# Binding a strand edge and a helix on a PAN domain

An exposed strand edge offers backbone hydrogen bonds, but water already satisfies them. A binder must replace that water while fitting the aromatic, polar and charged side chains nearby. This is the problem posed by a PAN domain-containing protein from Nostoc sp., where such a strand lies beside a helix.

Target sequence: MIPLAQPATAQVAPLPTTIPRYVVTAEFGRNRGGSDYTSFPTSAFASICQQSCINDNNCSAYTYVRPGVQGASAVCYLKSVAPASTPDSGCVSGVKL

Starting minibinder, 63 residues: MSEILKRAKKFFPPSAKIVEAVKLSKDSYLALVEWKNYRYSYYIIIDKGDRLKLILINPYYSQ

Folding the sequences together gives this model.
Amino acid sequence: MIPLAQPATAQVAPLPTTIPRYVVTAEFGRNRGGSDYTSFPTSAFASICQQSCINDNNCSAYTYVRPGVQGASAVCYLKSVAPASTPDSGCVSGVKL
Amino acid sequence: MSEILKRAKKFFPPSAKIVEAVKLSKDSYLALVEWKNYRYSYYIIIDKGDRLKLILINPYYSQ
Repeated sequence: MIPLAQPATAQVAPLPTTIPRYVVTAEFGRNRGGSDYTSFPTSAFASICQQSCINDNNCSAYTYVRPGVQGASAVCYLKSVAPASTPDSGCVSGVKL
Repeated sequence: MSEILKRAKKFFPPSAKIVEAVKLSKDSYLALVEWKNYRYSYYIIIDKGDRLKLILINPYYSQ
């Protein structure tokens, strides 16, 4: 129980067996324009785009574009640096911290 | 299931489930997400008013 002061009697969820190397965000309704090094059609669930970024060491941030915005398929953009976010209801985006 | 959790569920495919959730505040939850093949992630889910924010604390699977 490293980052939080918890009561001595608290029951806790299972702790991870490894320390995560990164914390990754997702924000509904935010875009992050620029710094794309790849893009591809993806599943209709933004977590799959987030997983693609997690699985690629070159990825610092991602923008998921909802189906129907740039075409029938959702599109995942992976970014070499983390751009600032801007409001955009067609997107979910996040950064590796 | 709360409205915050229902909104967050859209982030995940139907094969994933929020199997535990602990309310942290009026606007936030800590959620344990079970993926297919019994892989687990923790997400902090925060309603910021103008947007929903999720923070993955643990990777998709643990070792």

All structures and binding effects here are computed, and only experiments could confirm them.

Initially, binder Leu52, Leu54 and Leu56, in strand 4, pair with the backbone of target Phe28, Ala26 and Val24. Binder Phe11, in helix 1, lies between the target's strand and helix. Each variant mutates the binder and is compared with the reference, the best design so far.

## A8F+L52I

Under A8F+L52I, interaction with the target is predicted to be disfavored. In binder helix 1, Ala8 grazes target Phe28, whereas Phe8 finds no lasting partner. Binder Ile52 keeps leucine's backbone bond and packing with Phe28, but the pose shifts and binder Phe11 loses target Val92. Either mutation could be responsible.

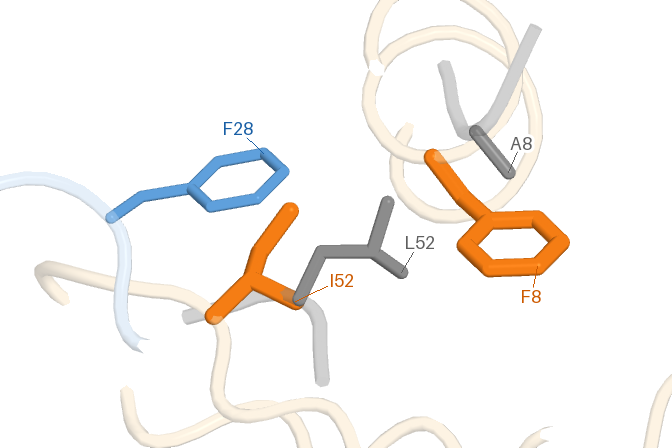
L52I and A8F near target Phe28, with old side chains gray, new ones orange and target residues blue. Only one of the repeated predictions is pictured each time, with dashes for its possible hydrogen bonds; the discussion ignores those that don't recur across predictions.

## R51A+I55M

With R51A+I55M, the binder likely ranks far below the reference. Binder loop residue Arg51 forms a salt bridge with target Glu27 and lies against Arg30, while binder Ile55 only brushes target Val23 and Val24. The variant cannot be placed reliably, so lost contact at position 51 is just one possible cause.

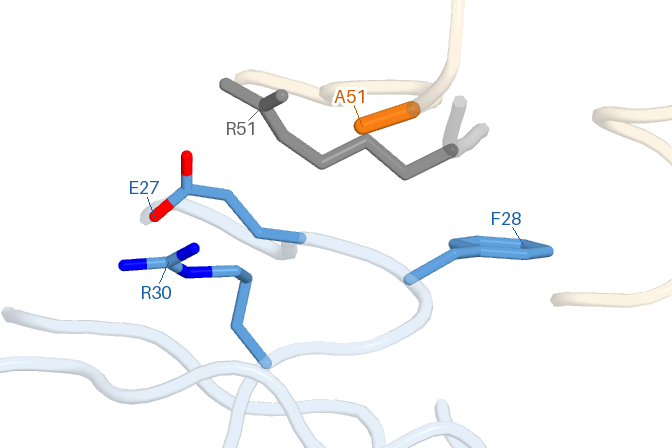
R51A beside target Glu27, Phe28 and Arg30.

## P14F

Carrying P14F, the modelled complex appears about as stable as the reference. Proline and phenylalanine both rest on target Phe45 from this binder loop. The pose shifts and binder Asn58 meets target Tyr22, without evident benefit, so Pro14 stays.

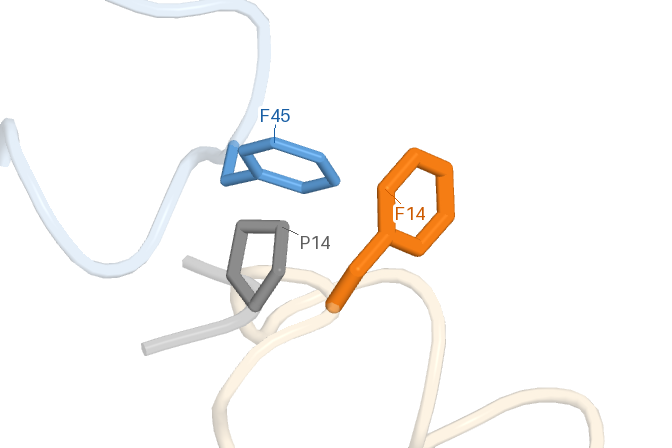
P14F beside target Phe45.

## F11L+I57E

With F11L+I57E present, the binder's hold is expected to loosen greatly. Binder Phe11 nestles among target Ala26, Phe28, Ala46, Ser47, Gln50 and Val92, while Ile57, in strand 4, skims target Pro20 and Tyr22. No dependable pose emerges for the variant. Leucine may underfill the pocket, or glutamate may be costly to strip of water.

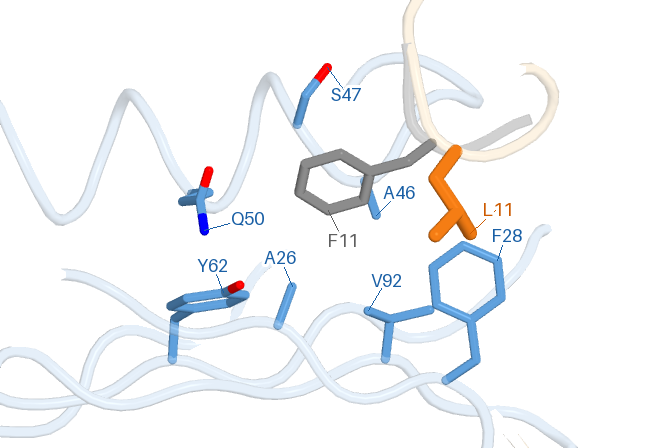
F11L, overlaid on the reference pose, among target Ala26, Phe28, Ala46, Ser47, Gln50 and Val92.

## S62A

The S62A binder is predicted to bind about as strongly as the reference. Neither residue makes steady target contact from this position in the binder's tail, which probably explains why the hydroxyl is dispensable. Ser62 stays.

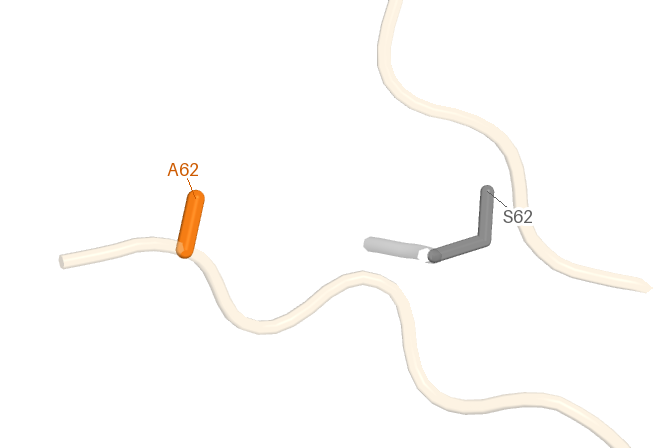
S62A, with no target residue close enough to draw.

## P13Q

Applied to the reference, P13Q favors predicted binding. Binder Pro13 touches target Phe45. In a shifted pose, Gln13 keeps that contact, reaches target Ile48 and hydrogen-bonds to Ser47 through both backbone and side chain. Proline has neither a backbone NH nor a polar side chain, so glutamine plausibly suits the start of this target helix better. P13Q is carried forward.

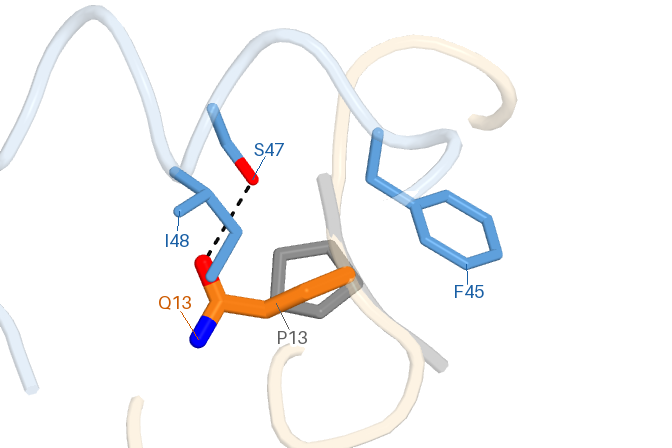
P13Q beside target Phe45, Ser47 and Ile48.

## R51P+L56H

Under R51P+L56H, the computed interaction is strongly disfavored. Binder Pro51 touches target Phe28 but abandons arginine's contacts with Glu27 and Arg30. Binder His56 retains leucine's backbone bond and packing with target Val24 and adds Ile54. The pose shifts, perhaps because proline constrains the loop or the ring fits poorly between aliphatic side chains.

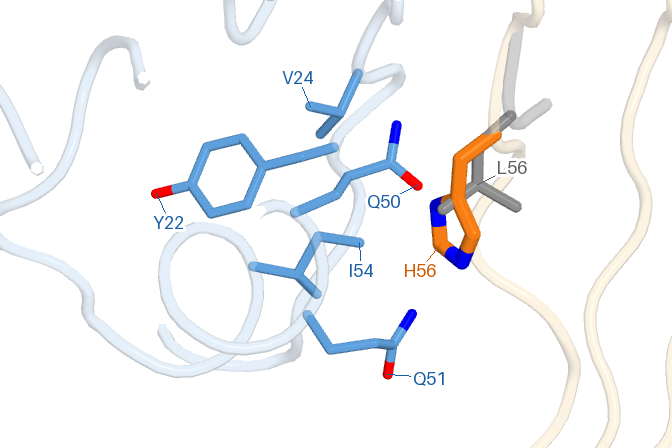
L56H near target Tyr22, Val24 and Ile54.

## F11L+Y60D

With F11L+Y60D, the binder likely ranks far below the reference. The pocket-filling ring of binder Phe11 is removed, as is loop residue Tyr60, which contacts target Leu4 and Ala5 and bonds to the latter's backbone. The new pose is uncertain. Both F11L variants fare badly, which casts suspicion on that mutation without isolating it.

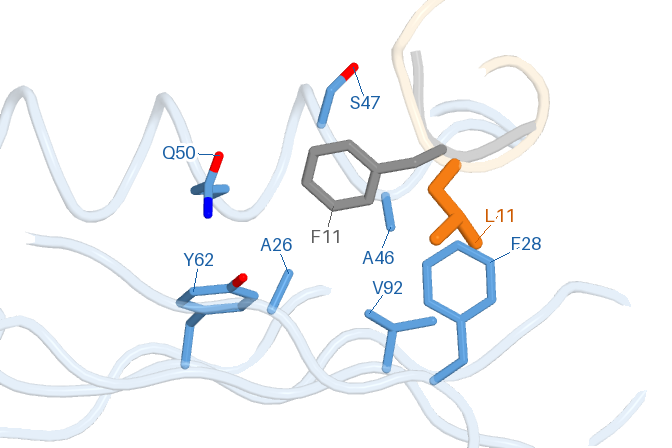
F11L, overlaid on the reference pose, with target Phe28, Ala46, Gln50, Tyr62 and Val92 around it.

## Y61E

Carrying Y61E, the predicted complex appears about as stable as the reference. Binder Tyr61 only grazes target Pro3 and Leu4, and Glu61 has no regular partner in the shifted pose. There seems to be little to lose here, and the reference stands.

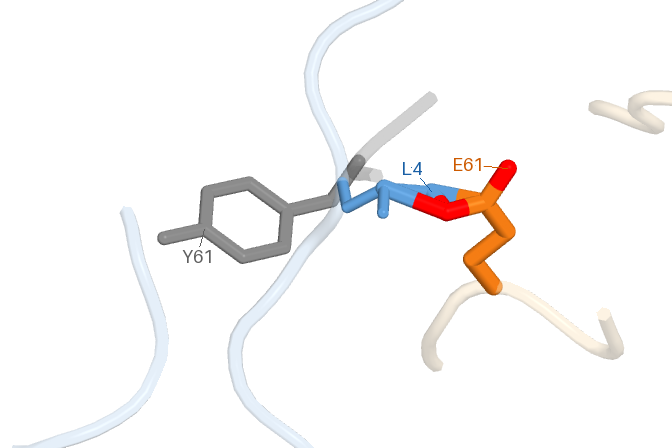
Y61E near target Leu4.

## L52Y+Y61W

Once L52Y+Y61W is present, the binder's hold is expected to loosen sharply. Binder Tyr52 preserves the backbone bond and packing with target Phe28, while Trp61 trades marginal contacts for target Tyr22. The pose moves, but these contacts do not explain so large a loss.

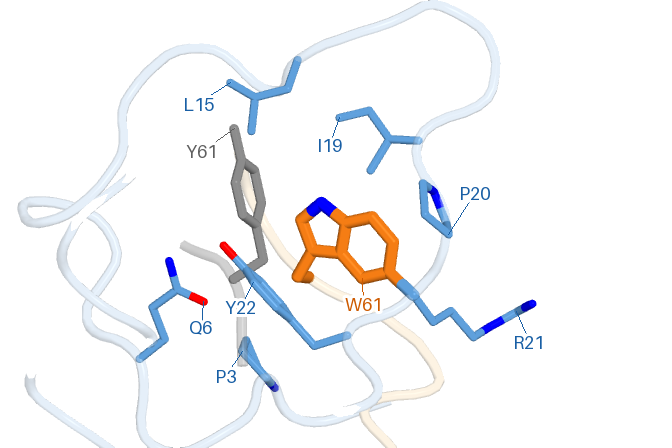
Y61W near target Pro3, Pro20, Arg21 and Tyr22.

## L52I

With L52I alone, the binder is predicted to bind more weakly than the reference. Binder Ile52 keeps its backbone bond to target Phe28 but loses the packing. As the pose shifts, binder Leu54 gains packing with target Ala26, and binder Phe11 loses its backbone bond to target Ala46. Branching closer to the backbone may unsettle Phe11, which loses a contact in both L52I variants.

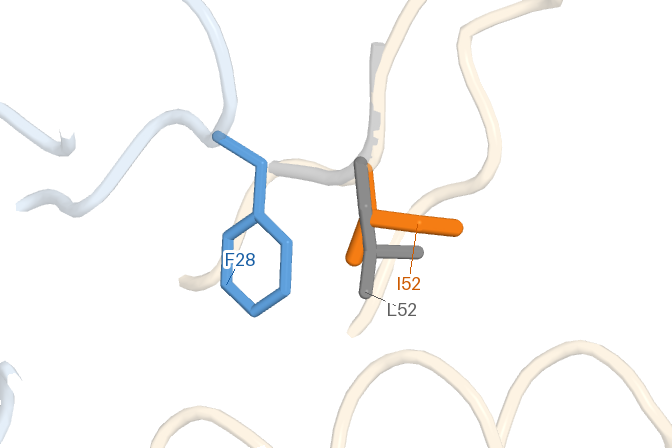
L52I beside target Phe28.

## R51Y+Y60F

Applied to the reference, R51Y+Y60F is computed to favor binding. Binder Tyr51 still lies against target Glu27 and Arg30, and binder Lys53 takes over the salt bridge to Glu27. Binder Phe60 loses tyrosine's contacts with target Leu4 and Ala5. Removing a positive charge beside Arg30 while preserving packing is a plausible explanation, though neither mutation is tested alone. Both are carried forward.

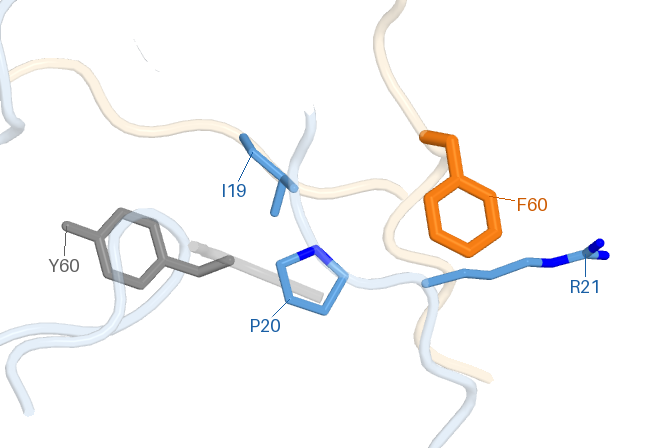
Y60F near target Ile19, Pro20 and Arg21.

## E34R+Y38G

Under E34R+Y38G, interaction with the target is predicted to be favored. These positions, in binder strands 2 and 3, make no persistent target contact before or after. The pose shifts: binder Ile55 meets target Val23, and binder Pro59 settles on target Tyr22 and Val24, replacing packing by binder Leu56 and Asn58. The benefit is presumably indirect, and both mutations join the reference.

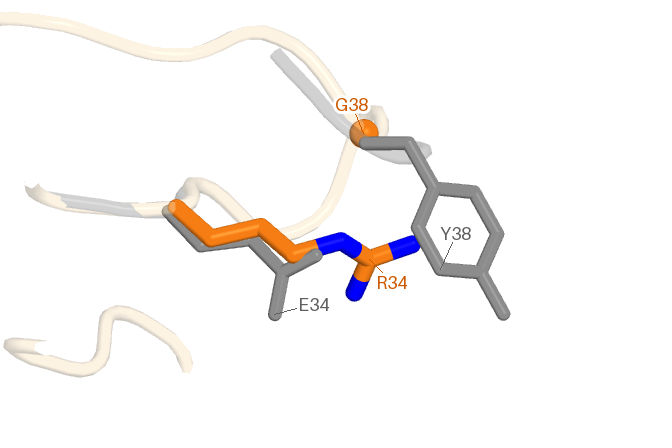
E34R and Y38G, with no target residue near enough to draw.

## Q13D

With Q13D, the binder likely ranks below the reference. Binder Asp13 keeps glutamine's contacts with target Phe45, Ser47 and Ile48. Elsewhere, binder Trp35 and Leu56 gain packing, while Ile55, Pro59 and Phe60 lose contacts with target Val23, Val24 and Gln51, respectively. Partly burying a charge may cost more than burying a neutral amide.

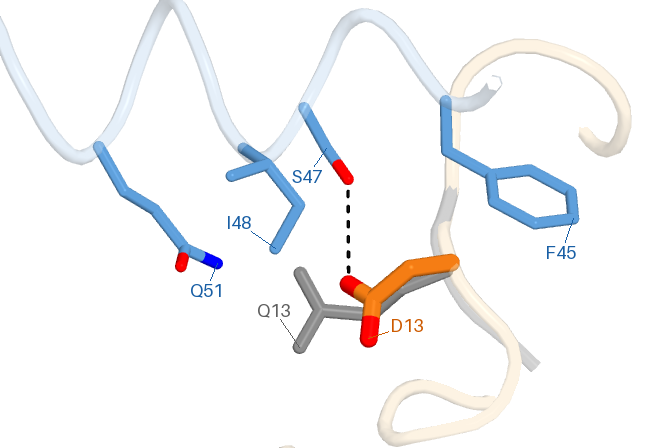
Q13D with target Phe45, Ser47, Ile48 and Gln51.

## L56F+Q63Y

Carrying L56F+Q63Y, the modelled complex appears far less stable than the reference. Binder Phe56 keeps its backbone bond and adds packing with target Val24 and Ile54, but binder Pro59 loses both of these partners and target Tyr22. At the binder's terminus, Tyr63 loses glutamine's faint contact with target Asn55. The ring at position 56 may displace more useful packing than it supplies.

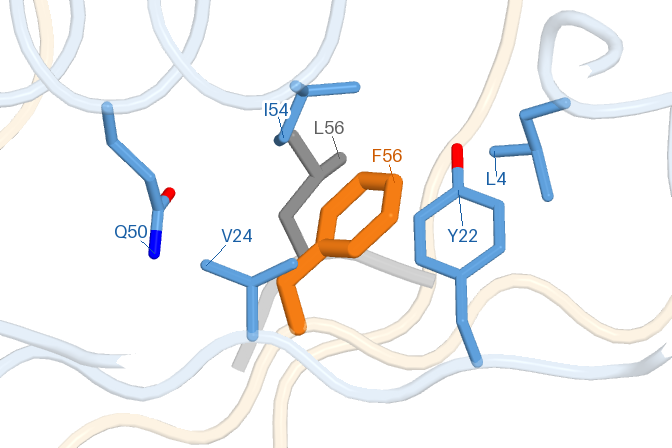
L56F among target Tyr22, Val24, Gln50 and Ile54.

## E20D+L30F

With E20D+L30F present, the binder's hold is expected to loosen greatly. Binder Glu20 and Leu30, in strands 1 and 2, have no stable target contacts, and the variant yields no trustworthy pose. Contacts cannot explain this result, although a disturbed binder fold might.

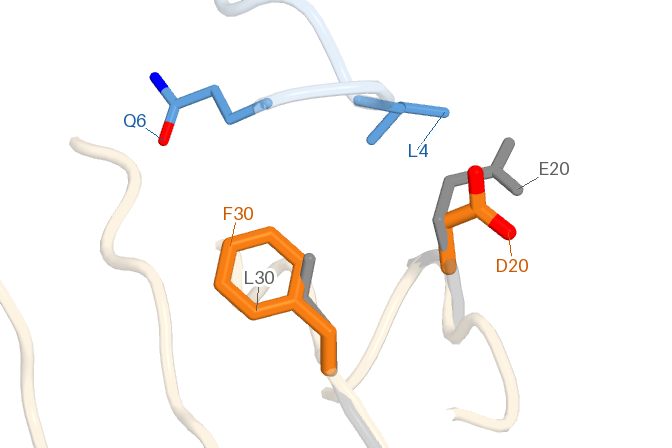
L30F and E20D, overlaid on the reference pose, with target Leu4 and Gln6.

## What this target wants

The best design combines P13Q+E34R+Y38G+R51Y+Y60F. It ranks far above the start in predicted binding, and its interface is modelled with confidence.

Final sequence: MSEILKRAKKFFQPSAKIVEAVKLSKDSYLALVRWKNGRYSYYIIIDKGDYLKLILINPFYSQ

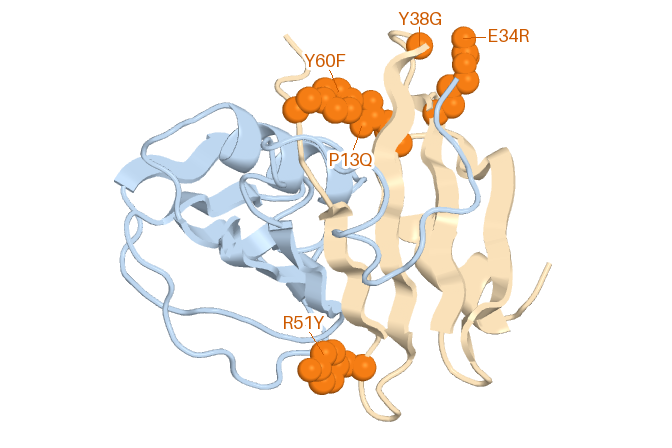
The final complex, with the target pale blue, the binder pale orange and mutated side chains as orange spheres.

The predictions favor backbone pairing from binder positions 52, 54, 56 and 58 to target Phe28, Ala26, Val24 and Tyr22. Beside that strand, they favor binder Phe11 in the pocket and a neutral hydrogen-bonding residue, Gln13, at target Ser47. Uncharged binder Tyr51 covers target Glu27 and Arg30, with binder Lys53 supplying the salt bridge. Binder Pro59 adds compact nonpolar packing, and the following loop hydrogen-bonds to target Gln51, Asn55 and Asn57.

In the binder, the predictions argue against isoleucine at 52 and aspartate at 13. Less certainly, because the mutations come in pairs, they discourage leucine at 11, alanine or proline at 51, and rings at 52 or 56. Added bulk is no sure route to better predicted binding, and positions away from the interface cannot be assumed free to change.